Reading a nanobody interface on antibiotic biosynthesis monooxygenase

The surface this nanobody covers is a helical stretch, a neighbouring strand and parts of nearby loops on an antibiotic biosynthesis monooxygenase from Neisseriaceae. All structures and outcomes here are computed, and none comes from an experiment.

Target sequence: MVQSSEVFVTAQFRVRPGQEEAMRSLLNKLAEATRTEAGCLSYRYCQSTTEPLCLTSIEHWQDGTAEAAHWKTPHLQEALIALGGLMDGEAEVHRYRPFE

Starting nanobody: QVQLQESGGGLVMTGGSLRLSCAVSGRISNIYLVAWFRQAPGKEREFVSGMNNDNGRTYSADSVKDRFTISRDKTKNTVYLQMNSLKPEDTAVYYCAAPDIKYDADGDSIRISIYWGQGTQVTVSS

This is the structural model for those sequences.
């Protein structure tokens, strides 16, 4: 029996106070471009209900190859550069497989 | 660890040019992106120009794209910002920055942090 190759990802980070609208604009553009990638099954950013400056992506990739290719795309690399002025602290990226 | 050291700042007249340098040291093989930011007194830090070191692709803010050029000397692990046609509004502390990508021992988790240099002052006088 072949196990699922799907990958789920969260990328958690904080917004610098006062940069919320710039971050929203950046992340909306990034998510729109990312959803066009081969193997991107879903991709969105969510805001914490209790800590408004805390954000996470919730990502679903067809397989690890698709997720790895995402890291090399121009739209992600442009976004990573811009995040340097908008992000407070570190981002944490975690990968998951289906628990089934 | 990655260390970034800016140099090349100074005082220059309107219309003049400067070249800033960002020397990158430490675990250089993990650095895909290097960018320049600037911060004028009382203003927020803003993106200026950035480069993907793997493929050479560059990105610049609209306000500077016709005047500033980012480049790299691969043999010296140094990224440059050539600033031409300088204006008084370009006066700021200029920082180079790079993401650091860290993996835990089993490779399942990634941390992304931004390393910053100490900054170099650029002053453009009338």
């Amino acid at each position: 029996m072949v196990q699922s190759s799907e990958v789920f990802v969260t990328a958690q980070f904080r917004v610098r106070p006062g940069q919320e609208e710039a971050m929203r604009s950046l992340l909306n553009k990034l998510a729109e471009a990312t959803r066009t990638e081969a193997g991107c099954l879903s991709y969105r950013y969510c805001q914490s209900t209790t800590e408004p400056l805390c954000l996470t992506s919730i990502e679903h990739w067809q397989d690890g190859t698709a997720e790895a290719a995402h890291w090399k795309t121009p739209h992600l690399q442009e976004a990573l550069i811009a995040l340097g002025g908008l992000m407070d602290g570190e981002a944490e990226v975690h990968r998951y497989r289906p628990f089934e | 660890q990655v260390q970034l050291q800016e140099s090349g700042g100074g005082l220059v007249m309107t219309g003049g040019s400067l070249r800033l340098s960002c020397a990158v040291s430490g675990r250089i093989s993990n650095i895909y992106l290097v960018a320049w930011f600037r911060q004028a007194p009382g203003k927020e830090r803003e993106f200026v120009s950035g480069m993907n070191n793997d493929n050479g692709r560059t990105y610049s803010a609209d306000s500077v794209k016709d005047r500033f050029t980012i480049s790299r000397d691969k043999t010296k692990n140094t990224v440059y910002l050539q600033m031409n046609s300088l204006k008084p509004e370009d006066t700021a502390v200029y920082y180079c920055a790079a993401p650091d990508i860290k993996y835990d021992a089993d490779g399942d988790s990634i941390r992304i942090s931004i390393y910053w240099g100490q900054g170099t002052q650029v002053t453009v006088s009338s």

Numbering runs sequentially along each chain, without an antibody numbering scheme. In the starting model, the binder's CDR1, CDR2 and framework rest on the target's helical stretch from Pro74 to Gly85, while CDR3 runs along the strand from Ala91 to Arg95. Mutations are always in the binder, and the residues they contact are the target's. Each variant is made from the running best and compared with it.

What follows from Y32F in CDR1 together with R111K in CDR3? Tyr32 has no steady contact, while Arg111 forms salt bridges with the target's Glu90 and Glu92 and lies against the latter.

Prediction: The pair is predicted to boost binding and becomes the running best. Phe32 has no steady contact either, and Lys111 keeps a positive charge, now paired with Glu90 alone. Nearby, binder Asp108 gains contact with target Arg95. Neither mutation can be given the credit separately.

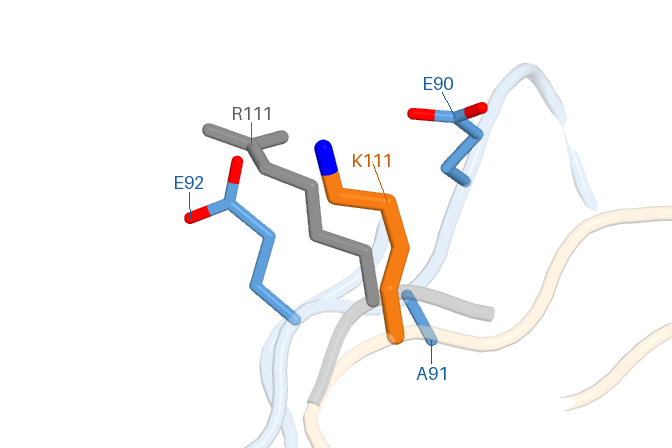
R111K near target Glu90, Ala91 and Glu92, with the old side chain gray, the new one orange and target residues blue. Only one of the repeated predictions is pictured each time, with dashes for its possible hydrogen bonds; a bond that most other predictions lack is treated as absent in the text.

What does D108S do in CDR3, where Asp108 rests against the target's Arg95?

Prediction: This mutation is expected to diminish binding and is set aside. Ser108 makes a backbone-to-backbone hydrogen bond with Arg95, but binder Ser109 loses a hydrogen bond to that residue. Giving up side-chain contact and a negative charge beside the arginine may account for the drop.

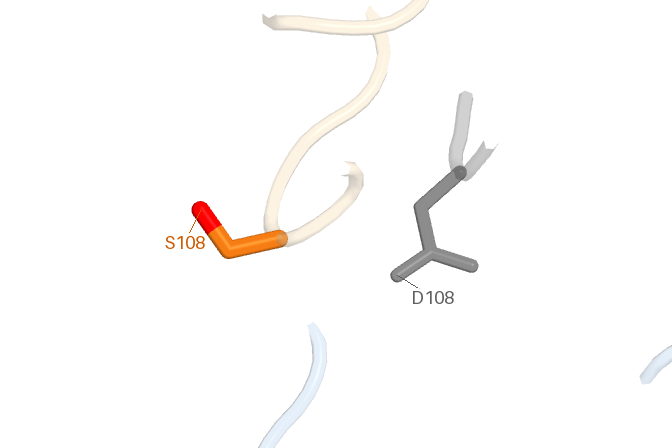
D108S, with the old binder laid onto the new pose and no target residue near enough to draw.

Suppose D108S is combined with K111R? Asp108 touches target Arg95, and Lys111 forms a salt bridge with Glu90.

Prediction: Modelled binding is greatly diminished, so neither is kept. Ser108 again bonds to Arg95 through the backbone, Arg111 pairs with Glu92 instead of Glu90, and binder Ser109 loses its hydrogen bonds to Arg95. The drop exceeds that of D108S alone, suggesting that arginine adds a cost in this setting.

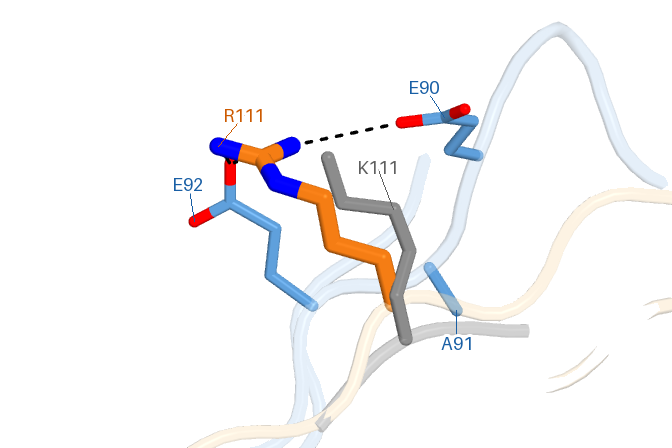
K111R near target Glu90, Ala91 and Glu92.

How does I114Y fare? Ile114, late in CDR3, sits against the target's Gly84 and Met87.

Prediction: Tyrosine is predicted to boost binding and joins the running best. It keeps both contacts, reaches Leu83 and hydrogen bonds to the backbone of Leu80. Glycine leaves the helix surface open, which probably suits a flat ring with a hydroxyl at its tip. Binder Gly107 and Asp108 also gain backbone hydrogen bonds to Arg95, and Asp108 stops packing against it.

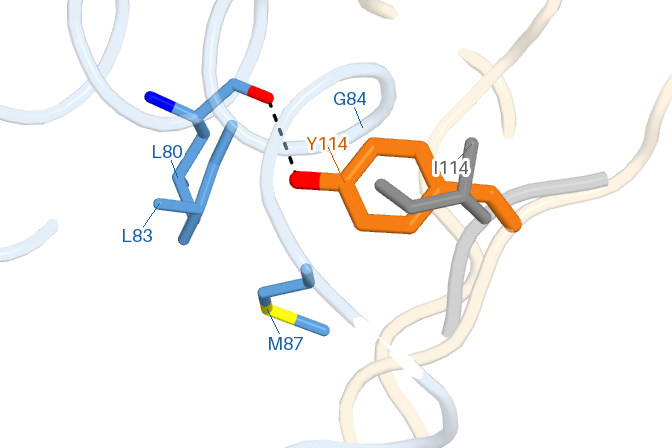
I114Y beside target Leu80, Leu83, Gly84 and Met87.

What happens with G107N and D108W in CDR3? Both existing residues hydrogen bond to target Arg95 through their backbones.

Prediction: Computed binding is about unchanged, and the running best stays. Asn107 only grazes Arg95, while Trp108 preserves the backbone bond. The large indole finds no new contact, which may be why the extra bulk brings no benefit.

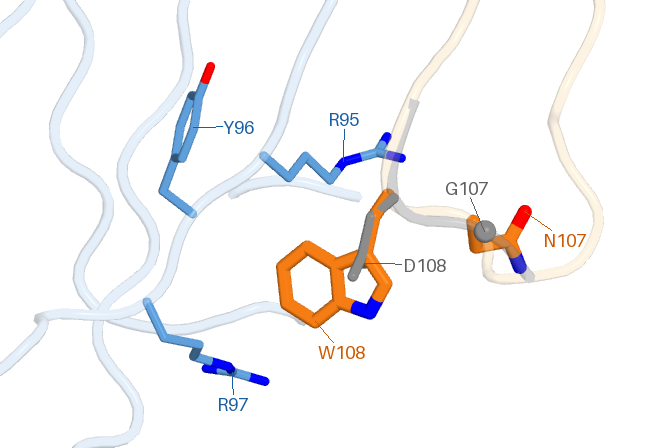
G107N and D108W near target Arg95, Tyr96 and Arg97.

And D108S on the present running best, where Asp108 meets target Arg95 through a backbone-to-backbone hydrogen bond?

Prediction: Predicted binding holds level, and the mutation is not adopted. Serine makes the same bond. Unlike in the earlier test, aspartate has no side-chain contact to lose, a plausible reason why the same mutation has a different result.

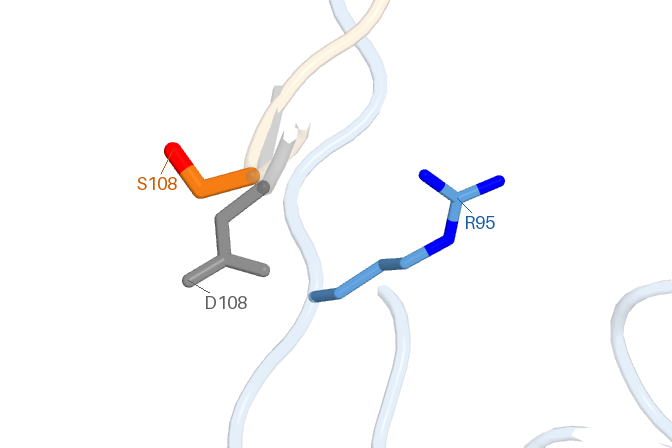
D108S beside target Arg95.

What comes of Y103Q with Y114M, both in CDR3? Tyr103 hardly reaches target Arg95, while Tyr114 touches Leu83, Gly84 and Met87 and bonds to the Leu80 backbone.

Prediction: Together they are predicted to diminish binding and are dropped. Gln103 is just as peripheral, and Met114 touches only Gly84. The lost tyrosine contacts are the likelier cause, although the pair does not isolate them.

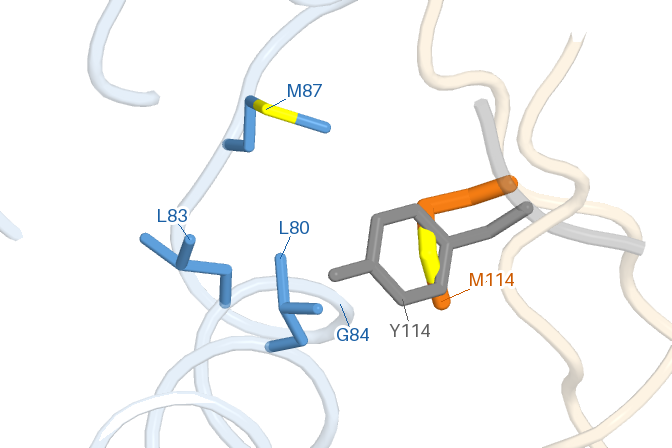
Y114M beside target Leu80, Leu83, Gly84 and Met87.

What is the effect of Y114V alone, replacing the ring that spans the target's Leu80, Leu83, Gly84 and Met87?

Prediction: Valine is expected to diminish binding sharply, so tyrosine stays. Val114 retains only Gly84, being apparently too short for the other partners and having no hydroxyl to offer. Further along the interface, binder Gly107 and Asp108 lose their backbone bonds to Arg95.

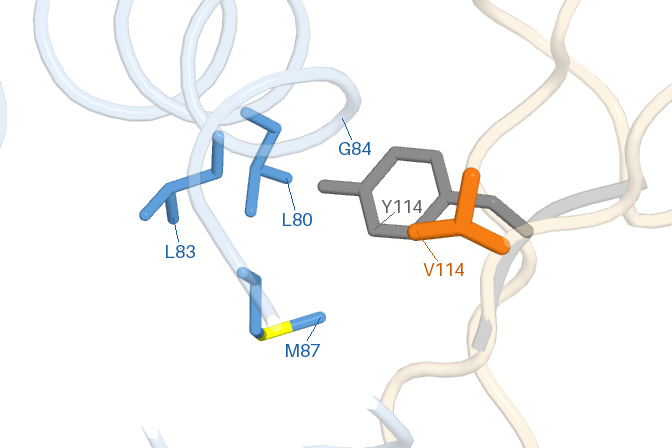
Y114V beside target Leu80, Leu83, Gly84 and Met87.

How does A35V play out? Ala35, in CDR1, makes only glancing contact with the target's Ile81.

Prediction: The change is predicted to diminish binding and is not carried forward. Val35 does pack against Ile81, but binder Leu33 loses Gln77 and Leu80. The branched side chain may crowd this part of the interface, gaining one contact at a neighbour's expense.

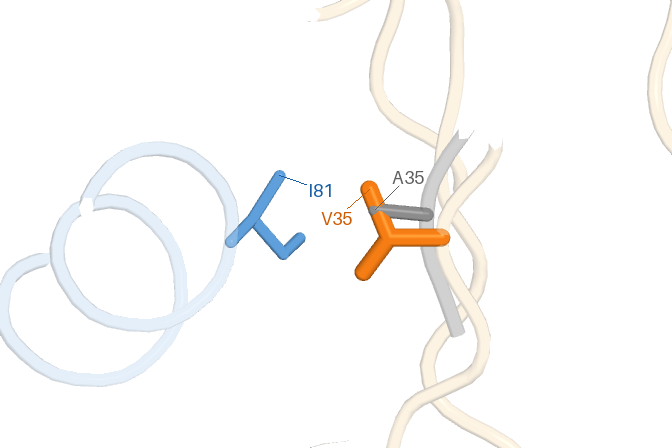
A35V beside target Ile81.

What about G107D, where the backbone of Gly107 hydrogen bonds to target Arg95?

Prediction: A boost in binding is predicted, and Asp107 enters the running best. It only brushes His94, but binder Asp108 exchanges its backbone bond with Arg95 for a salt bridge. The benefit therefore looks indirect, perhaps a shift in the loop that brings the neighbouring carboxylate to the arginine.

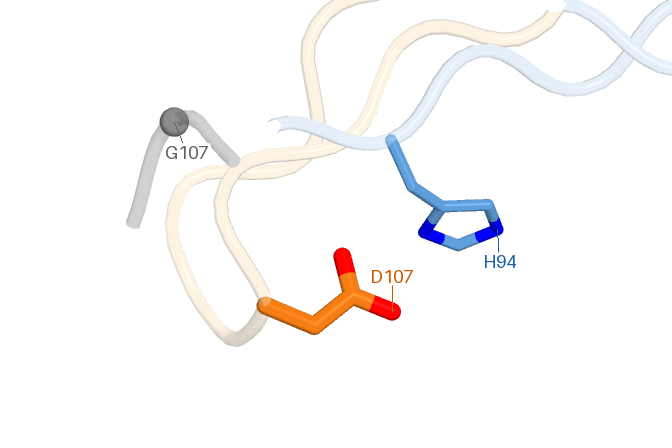
G107D near target His94, with the old binder laid onto the new pose.

Where does Y114K lead? Tyr114 still bonds to the target's Leu80 backbone and covers Leu83, Gly84 and Met87.

Prediction: Binding is greatly diminished in the model, and lysine is rejected. Lys114 hydrogen bonds to the Ile81 backbone but packs only against Gly84. A flexible, charged chain seems a poor substitute for a ring on this nonpolar patch, even when it finds a hydrogen bond.

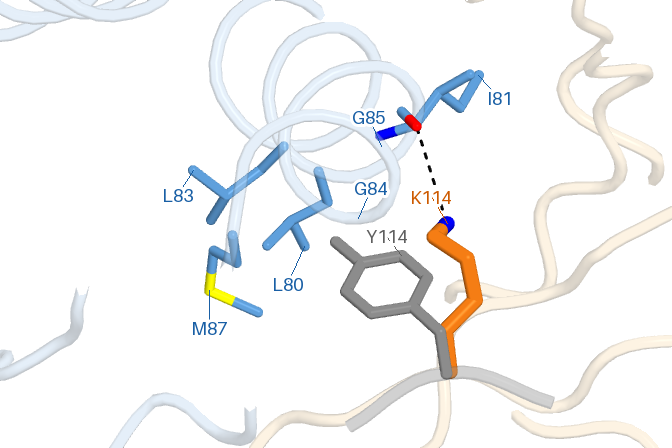
Y114K among target Leu80, Ile81, Leu83, Gly84, Gly85 and Met87.

What does P99I do at the start of CDR3, where Pro99 has no lasting contact with the target?

Prediction: Isoleucine is predicted to boost binding and is carried forward. It reaches target Ile81, as does binder Phe37, and binder Phe32 now meets Leu80. The mutation probably fills out a hydrophobic cluster around the helix, though removing proline's backbone constraint could also contribute.

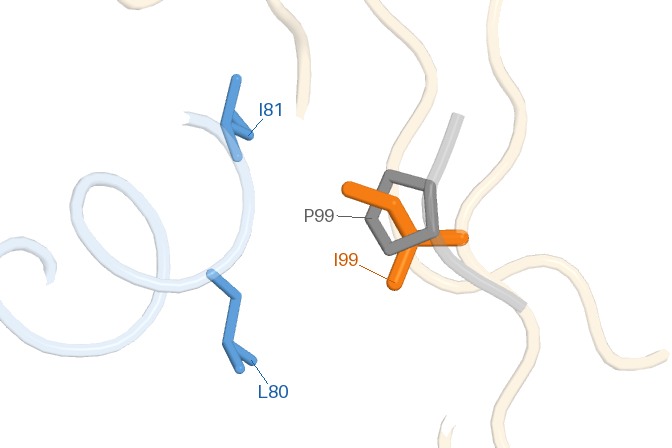
P99I beside target Leu80 and Ile81.

How does Y114V behave with Ile99 in place? Tyr114 now packs against target Leu80 as well as bonding to its backbone, and keeps Leu83, Gly84 and Met87.

Prediction: Valine again diminishes predicted binding, though less severely than before, and is set aside. It touches only Gly84, and binder Phe37 and Trp116 both lose that residue. The added packing nearby apparently cannot make up for the ring.

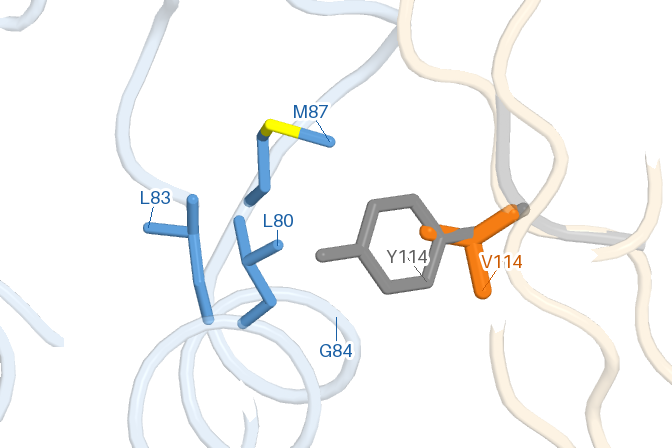
Y114V near target Leu80, Leu83, Gly84 and Met87.

What results from Y59F with Y114L? Tyr59, in CDR2, lies along target Pro74, Gln77, Glu78 and Ile81 and hydrogen bonds to Gln77. Tyr114 spans Leu80, Leu83, Gly84 and Met87.

Prediction: The combination is expected to diminish binding greatly, so both tyrosines remain. Phe59 loses Pro74 and the hydrogen bond, and Leu114 keeps only Gly84. Either loss could matter, and this variant cannot separate them.

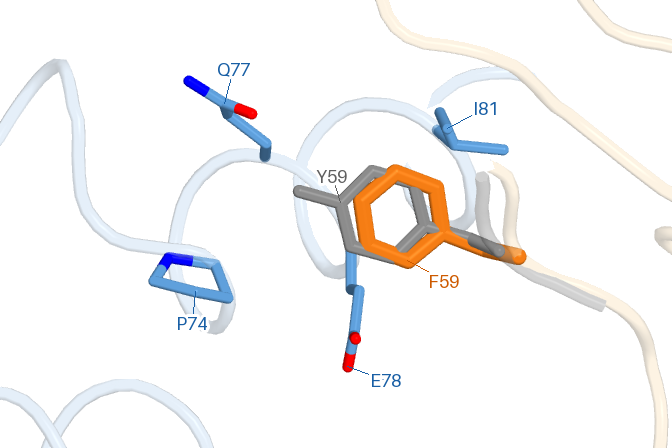
Y59F beside target Pro74, Gln77, Glu78 and Ile81.

What does K111R do by itself, now that Lys111 rests on target Glu90 without a salt bridge?

Prediction: Modelled binding stays about the same, and lysine is retained. Arg111 keeps the contact and forms salt bridges with Glu90 and Glu92. These do not translate into a gain, perhaps because exposed charges already interact well with water.

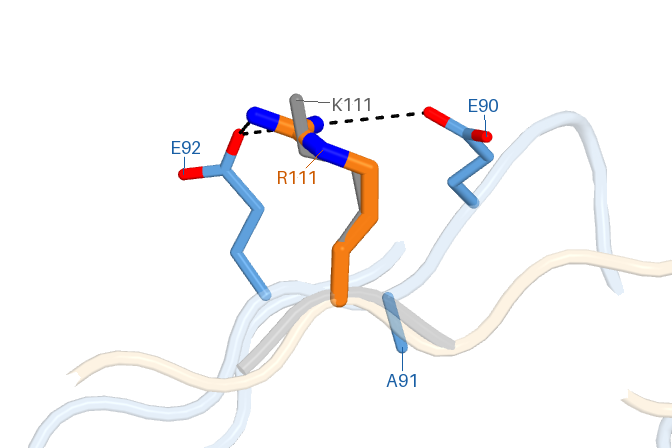
K111R beside target Glu90, Ala91 and Glu92.

How does Y114L fare alone, in place of the tyrosine touching target Leu80, Leu83, Gly84 and Met87?

Prediction: Leucine is predicted to diminish binding steeply and is not kept. It contacts only Gly84, and binder Phe32 loses Leu80. Hydrophobicity alone seems insufficient here. This mutation could also account for the earlier paired result, leaving the effect of Y59F unknown.

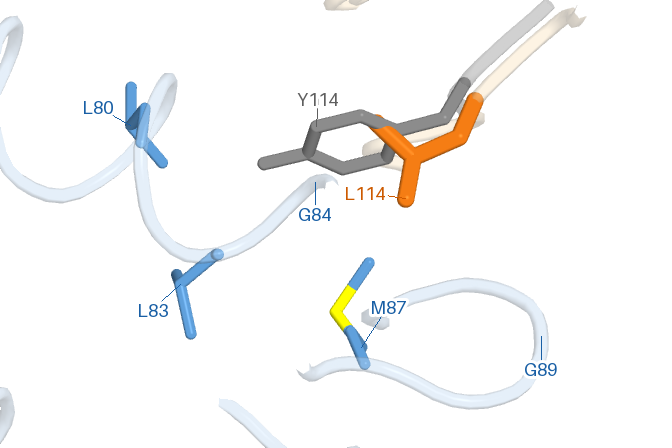
Y114L near target Leu80, Leu83, Gly84 and Met87.

What follows from Y59T? Tyr59 contacts the target's Pro74, Gln77, Glu78 and Ile81, with a hydrogen bond to Gln77.

Prediction: Computed binding is greatly diminished, and tyrosine stays. Thr59 touches only Glu78. It has a hydroxyl too, but is probably too short to reach Gln77 or cover the helix as the ring does.

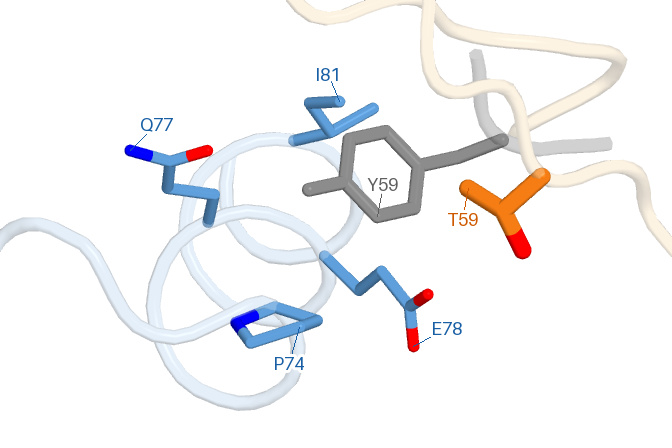
Y59T beside target Pro74, Gln77, Glu78 and Ile81.

The overall best design carries Y32F, P99I, G107D, R111K and I114Y. It is predicted to bind far better than the start, and its interface is modelled with confidence.

Final nanobody: QVQLQESGGGLVMTGGSLRLSCAVSGRISNIFLVAWFRQAPGKEREFVSGMNNDNGRTYSADSVKDRFTISRDKTKNTVYLQMNSLKPEDTAVYYCAAIDIKYDADDDSIKISYYWGQGTQVTVSS

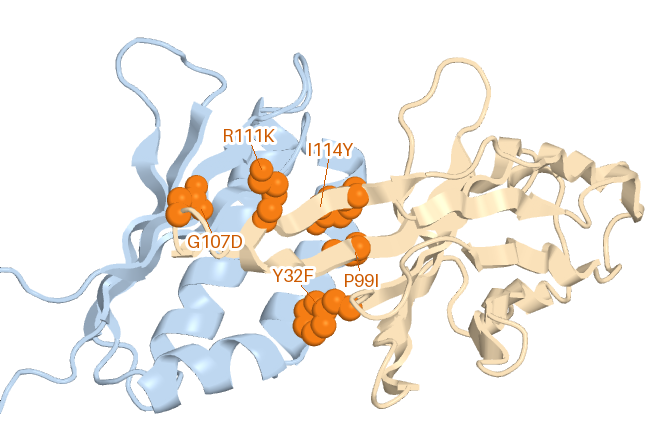
The final complex, with the target pale blue, the binder pale orange and side chains that differ from the start as orange spheres.

The predictions favor broad, mostly nonpolar coverage of the target's helix, with tyrosine at binder positions 59 and 114. Each ring spans several residues and adds a hydrogen bond, to Gln77 and the Leu80 backbone respectively. Between them, target Leu80 and Ile81 suit hydrophobic partners, supplied by binder Phe32, Leu33, Phe37, Phe47 and Ile99, while position 35 does better with alanine than valine.

Along the target's strand, the models retain binder Ile110 and Ile112, which pack on Trp71 and pair backbones with Val93 and Ala91, although neither is tested by mutation. They favor aspartate at 107, near the target's His94 and Arg95, and accept lysine or arginine at 111 in the final setting. The changes they disfavor most are aliphatic or charged replacements for Tyr114, a short side chain at 59, and serine at 108 combined with arginine at 111.